Researcher: The target is an acyl carrier protein from Streptomycetaceae: MHVPPKEKLIEELREFYASELEYPVDVVTADSEFEAELGVDSLHQITLLGWALERYGFSDVIDGLRAPEYATVTAVADLVLSLAEDR

The starting nanobody, numbered sequentially along its chain, is: EVQLVESGGGLVEAGGSLRLSCVASGLNLDNYIMAWFRQVPGQEREFVSHINWRTGRTYYADSVKGRFTISRDNAKNAMYLQMNELKPDDTAVYYCAAFELAGARPDGSKPLDFWGQGTQVTVSS

Backbone model:
Amino acid sequence: MHVPPKEKLIEELREFYASELEYPVDVVTADSEFEAELGVDSLHQITLLGWALERYGFSDVIDGLRAPEYATVTAVADLVLSLAEDR
Amino acid sequence: EVQLVESGGGLVEAGGSLRLSCVASGLNLDNYIMAWFRQVPGQEREFVSHINWRTGRTYYADSVKGRFTISRDNAKNAMYLQMNELKPDDTAVYYCAAFELAGARPDGSKPLDFWGQGTQVTVSS
């Protein structure tokens, strides 16, 4: 899977999270905090992070990843880009 | 009973200002994302702005950035939209909406969304 440039990646991830959380995409901004602002608890965040990574071909989740470190769409996008660079 | 009631619409000349209000009843707004949308008949509803009630953080559609300001008043359970430098393209019915936070329903029920009935804003050239 090819990872798009950051701006488009953020757009795709916003759509993914909005769909999974049943929000209009417009209220899921790149910097919305998953827990404090979107109400997504830690367990749900881990599940969604795993699915987001699978979308871009990262089925082998790296040990030691923690959902709180990736608490916004921007943070998830940066992780995906970092993983793509290490391929 | 849950109600979102918009007010403050009207007719204004281009370049003018209006302030919209949305008063919510029957909701704990700490559990909601509050937003303004607008709709021109025959077109899809357009996002305008939202505010997270707990954090106060705001977001605006590109078409209104710098001209519109969303705000809240916790004591009145009210949200506002200050609209400055109005253009004919801003003419629409403006709706207040509330979107329940994902974790607000611990039993796993679908999140509830609420919409007001709308207030007309008309900007003449």

Modeller: Every structure and binding outcome here is computed from a model of the interface, not measured.

Researcher: The binder's L101, in CDR3, packs against the target's L38. If I introduce L101R, does predicted binding go down?

Modeller: Yes, it drops, so we keep the starting design. The arginine variant has no reliable pose, but a charged side chain is probably a poor replacement in a contact between two leucines.

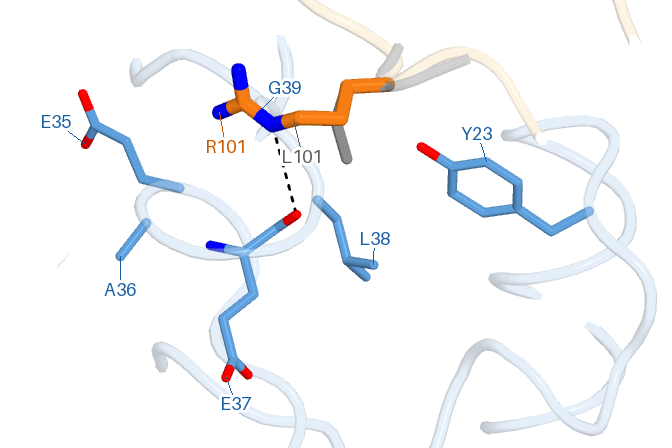
L101R beside target residues Y23, L38 and G39, with the old side chain gray, the new one orange and the target's residues blue. In every panel, a dashed line is a polar contact in that particular model; only those that persist from model to model count as bonds in the text.

Researcher: N52, in CDR2, rests against the target's E37 and hydrogen-bonds to its backbone. What would you anticipate from N52L?

Modeller: A decline in predicted binding, so we leave it out. Leucine still touches E37, but its side chain cannot hydrogen-bond. That loss probably outweighs a new bond from the binder's Y59 to the target's T29.

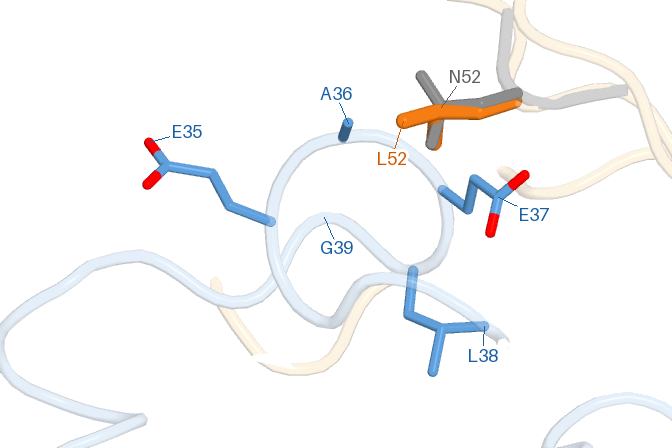
N52L near target residues A36, E37 and L38, with the old binder laid onto the new pose.

Researcher: Y59, in CDR2, packs against the target's T29, and P111, in CDR3, against its E22. Is a design with Y59W and P111T predicted to be a poorer binder than the running best?

Modeller: No, a better one, and both edits carry forward. Tryptophan keeps the T29 packing and adds hydrogen bonds to T29 and D31 in that target loop, while T111 makes no lasting contact. The new bonds may help, but neither edit can be credited separately.

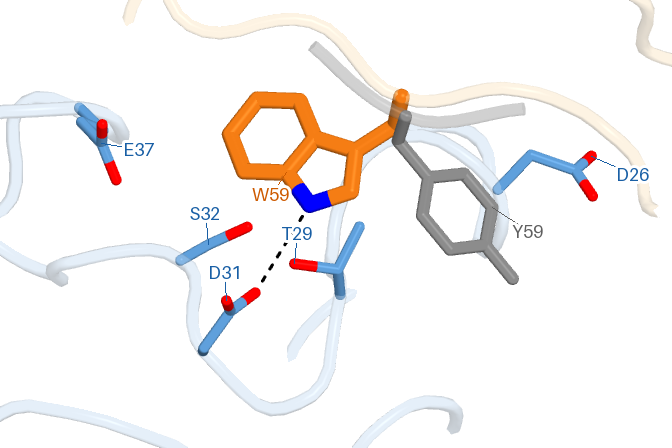
Y59W with target residues T29, D31 and S32.

Researcher: W59 now has those contacts, and the backbone of A102, in CDR3, hydrogen-bonds to the target's Y23 and L38. Is W59Y with A102P bad news for predicted binding?

Modeller: Yes, it suffers badly, and we keep neither edit. The model cannot place this binder with confidence. Proline lacks a backbone NH and restricts the loop's shape, so it could disrupt those bonds, though position 59 changes too.

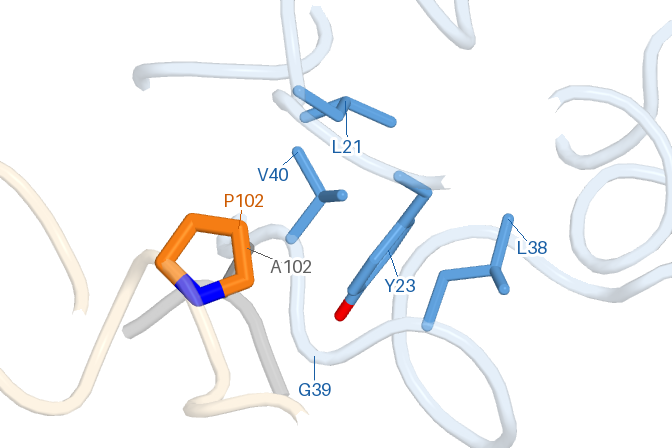
A102P near target residues Y23, L38 and G39.

Researcher: R57, in CDR2, forms salt bridges with the target's D31 and E37, bonds to the D31 backbone and packs against E37. F99, in CDR3, lies against P24 and V27. With R57S and F99N, does predicted binding fall?

Modeller: Yes, steeply, so the running best stands. No dependable pose emerges. The pair removes both a positive charge facing acidic residues and a ring covering nonpolar ones, and either loss could be responsible.

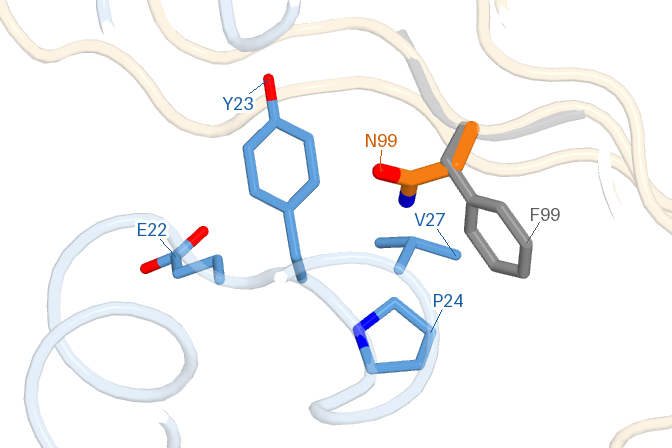
F99N near target residues Y23, P24 and V27, with the variant laid onto the earlier design's pose.

Researcher: W59 still bonds to the target's T29 and D31, while D107, in CDR3, has no persistent contact. What do you expect from W59Y with D107Y?

Modeller: Weaker predicted binding, so both are set aside. Y59 retains the T29 packing but trades tryptophan's hydrogen bonds for one to E37. Y107 reaches the target's H44, and the binder's F37 and F99 pick up P24 and Y23, respectively. With so much gained as well as lost, the contacts don't explain the decline.

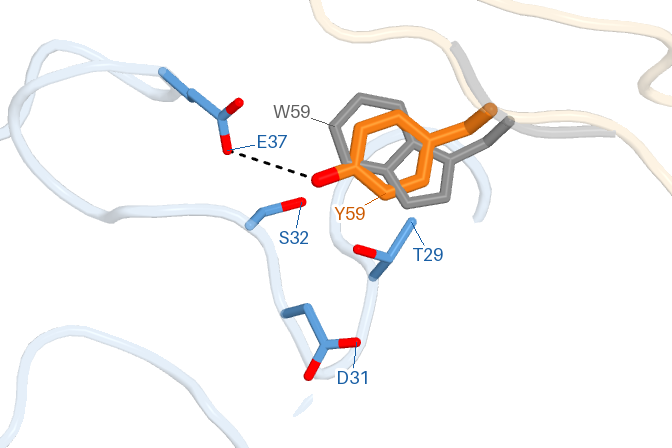
W59Y with target residues T29, D31 and E37.

Researcher: Back to R57 and its salt bridges with the target's D31 and E37. Does R57E alone make a poorer binder in the model?

Modeller: Yes, a much poorer one, with no trustworthy pose, so arginine stays. Glutamate would put a negative charge beside two others, probably turning attraction into repulsion. A need for positive charge here would also fit the earlier design containing serine.

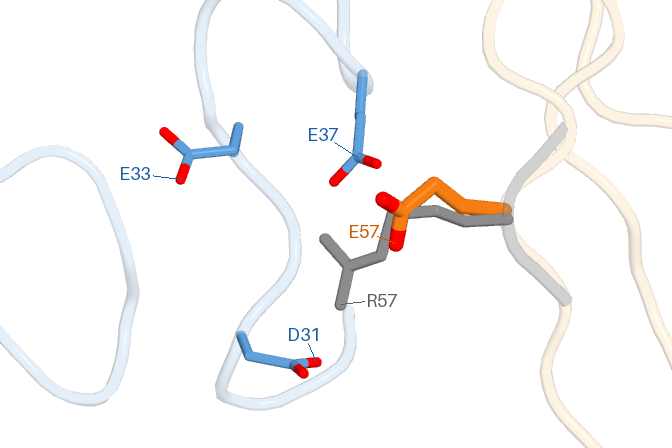
R57E near target residues D31, E33 and E37, with the variant laid onto the earlier design's pose.

Researcher: H50, in CDR2, packs against the target's V27 and hydrogen-bonds to the D26 backbone, on a helical stretch. Does H50N spell trouble for predicted binding?

Modeller: Yes, serious trouble, and we keep histidine. The variant's placement is uncertain. Asparagine can hydrogen-bond too, but it is smaller and has no ring, so it may neither reach the backbone nor cover the valine as well.

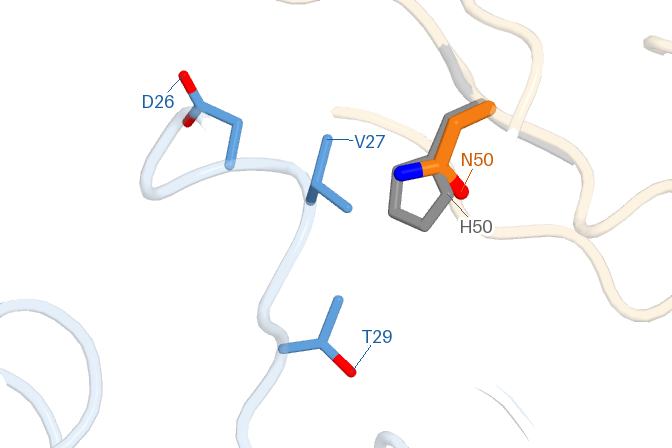
H50N with target residues D26, V27 and T29.

Researcher: I33, in CDR1, sits against the target's Y23 and V27, and F99 against P24 and V27. If I combine I33L and F99Q, does predicted binding go down?

Modeller: Yes, sharply, and neither edit is kept. There is no convincing pose to inspect. Glutamine brings a polar amide to a nonpolar patch, which seems the harsher change, but leucine's different branching could also spoil the fit.

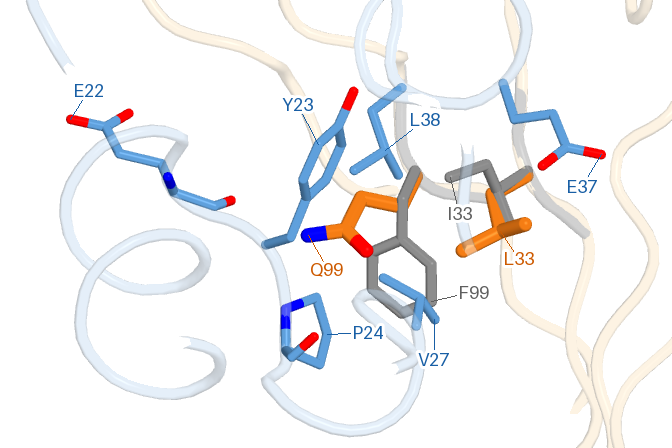
I33L and F99Q near target residues Y23, P24 and V27, with the variant laid onto the earlier design's pose.

Researcher: N52 still touches the target's E37 and bonds to its backbone. What outcome would you anticipate for N52Y?

Modeller: An improvement in predicted binding, making this the running best. Tyrosine packs against E37 and hydrogen-bonds to the target's S32 and the V27 backbone. The binder's L101 also gains contact with G39, while R57 stops packing against E37. Tyrosine probably suits this spot because it offers both bulk and a hydrogen-bonding tip, where leucine offered only bulk.

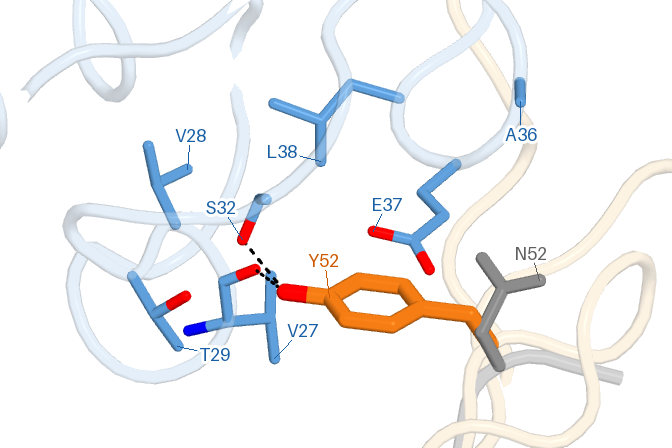
N52Y with target residues V27, S32, E37 and L38.

Researcher: In this design T55, in CDR2, touches the target's E37 and hydrogen-bonds to it. Is the T55F variant predicted to bind more poorly?

Modeller: Yes, far more poorly, so threonine remains. Phenylalanine lies against A36 instead. The binder's R57 regains its E37 packing and G103 makes a backbone bond to the target's G39, but these apparently cannot make up for removing a hydroxyl partner from the acidic E37.

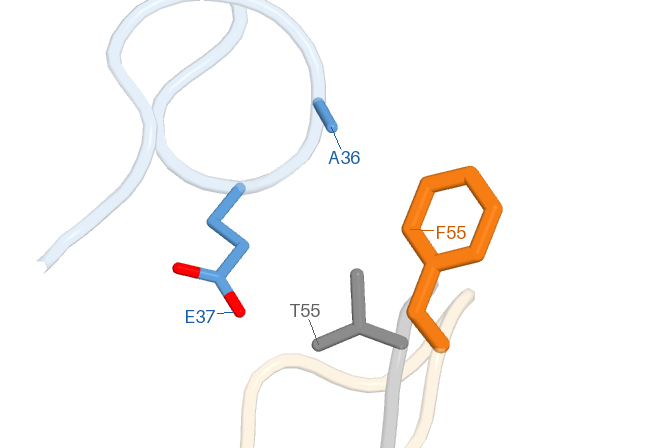
T55F with target residues A36 and E37.

Researcher: F99 covers the target's P24 and V27, and the A102 backbone bonds to Y23. Are F99D and A102S together bad news for predicted binding?

Modeller: Yes, very bad, and both are discarded. The model settles on no clear pose. Serine can still make backbone bonds, so I suspect the aspartate, a charge against nonpolar residues, though the pair doesn't isolate it.

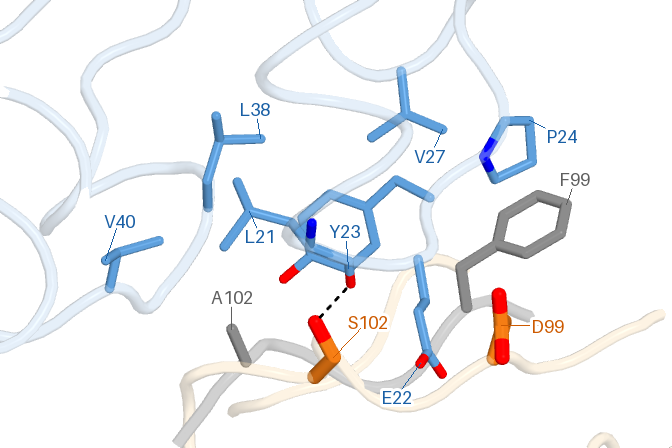
F99D and A102S near target residues Y23, P24, V27 and L38.

Researcher: Y32, in CDR1, has no steady contact with the target, and in the running best W59 just packs against T29. If I introduce Y32F and W59Y, does predicted binding drop?

Modeller: No, it goes up, and both edits carry forward. F32 makes no lasting contact either, and Y59 packs against T29 as tryptophan did, so the contacts leave the gain unexplained. W59Y has now appeared in designs that rise and designs that fall, which suggests its companions and background matter.

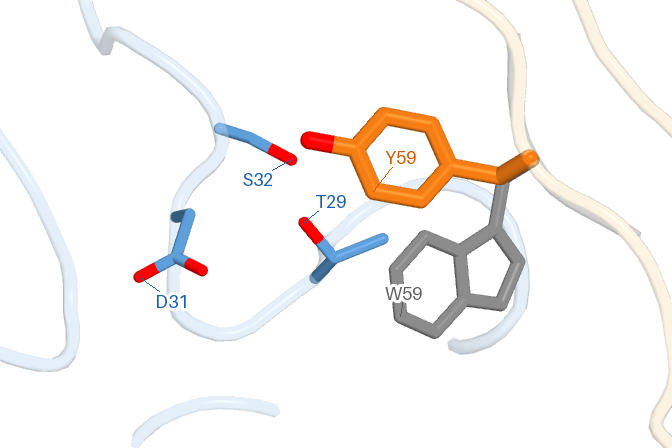
W59Y with target residues T29, D31 and S32.

Researcher: F99 now packs against the target's P24. What would you expect from F99E alone?

Modeller: A large decline in predicted binding, with no credible pose, so phenylalanine stays. This time the position is isolated. Losing the ring against proline, and adding negative charge near an already acidic target, are the likely costs. A need for nonpolar packing also fits the designs with asparagine, glutamine and aspartate here.

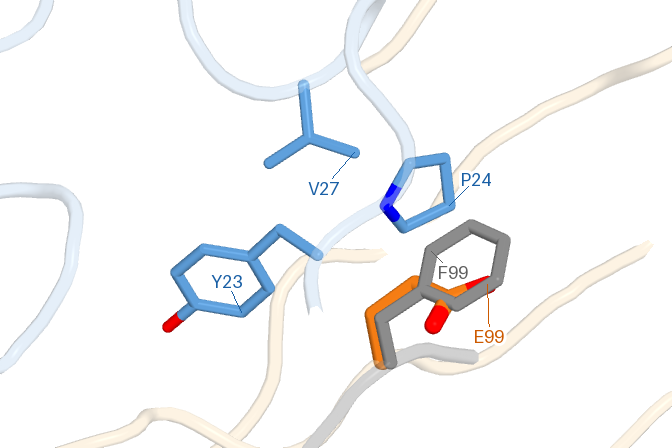
F99E near target residues Y23, P24 and V27.

Researcher: Y59 rests against the target's T29, and the A102 backbone bonds to Y23 and L38. Is Y59K with A102P a poorer binder in the model?

Modeller: Yes, much poorer, and we take neither. Lysine forms salt bridges with D31 and E37, while proline touches L21 and Y23 without either backbone bond. The binder's I33, H50 and Y52 all lose their hold on V27 and gain contacts with L38, E37 and G39, respectively. The interface seems to shift, and new salt bridges don't rescue it. Proline is again a suspect, but never appears alone.

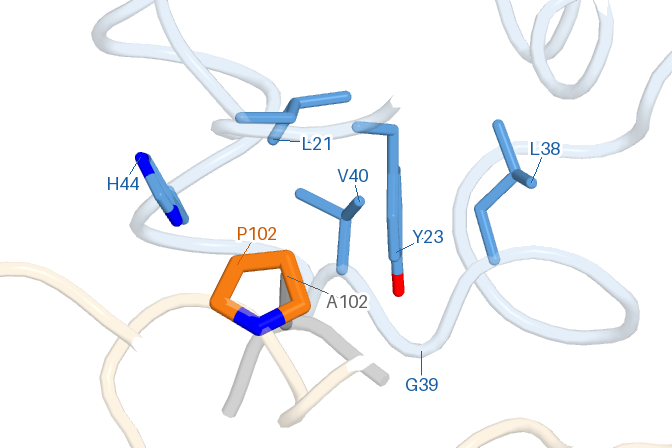
A102P with target residues L21, Y23 and L38.

Researcher: Y52 bonds to the target's S32 and the V27 backbone, and packs against S32, E37 and L38. L101 contacts L38 and G39. Does Y52I with L101S hurt predicted binding?

Modeller: Yes, severely, so the running best is unchanged. No pose is reliable. Isoleucine cannot supply tyrosine's hydrogen bonds, and serine offers little nonpolar surface to L38. Both losses echo the earlier single edits at these positions, so both may contribute.

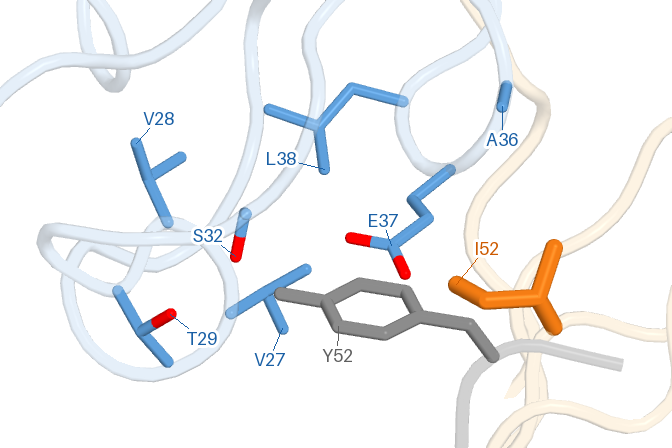
Y52I near target residues V27, S32, E37 and L38.

Researcher: Which design comes out best overall?

Modeller: The one carrying Y32F, N52Y and P111T, with position 59 back at tyrosine. It has a confidently modelled interface and is predicted to bind far better than the start: EVQLVESGGGLVEAGGSLRLSCVASGLNLDNFIMAWFRQVPGQEREFVSHIYWRTGRTYYADSVKGRFTISRDNAKNAMYLQMNELKPDDTAVYYCAAFELAGARPDGSKTLDFWGQGTQVTVSS

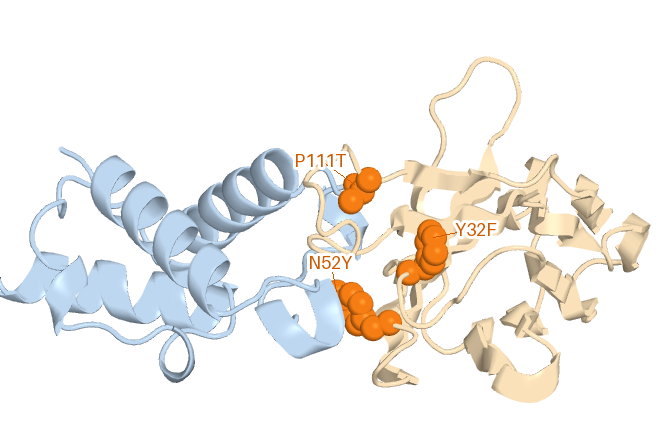
The whole final complex, with the target pale blue, the binder pale orange and side chains that differ from the start as orange spheres.

Researcher: What does this target want from a binder?

Modeller: The predictions favor nonpolar packing combined with well-placed polar partners. Around the target's Y23, P24, V27 and L38, that means an aromatic ring at binder position 99, histidine at 50 and leucine at 101, supported by I33. The framework's F47 also touches D26, though it is never varied.

Toward the target's D31, S32 and E37, they favor arginine at 57, a small hydroxyl side chain at 55 and tyrosine at 52. Either tyrosine or tryptophan at 59 can cover T29, and alanine at 102 allows backbone bonds to Y23 and L38.

They disfavor charged or small polar residues at 99 and 101, negative charge at 57, shrinking H50, purely nonpolar side chains at 52 and 55, and probably proline at 102. Extra contacts alone do not guarantee better predicted binding, especially when existing hydrogen bonds are lost.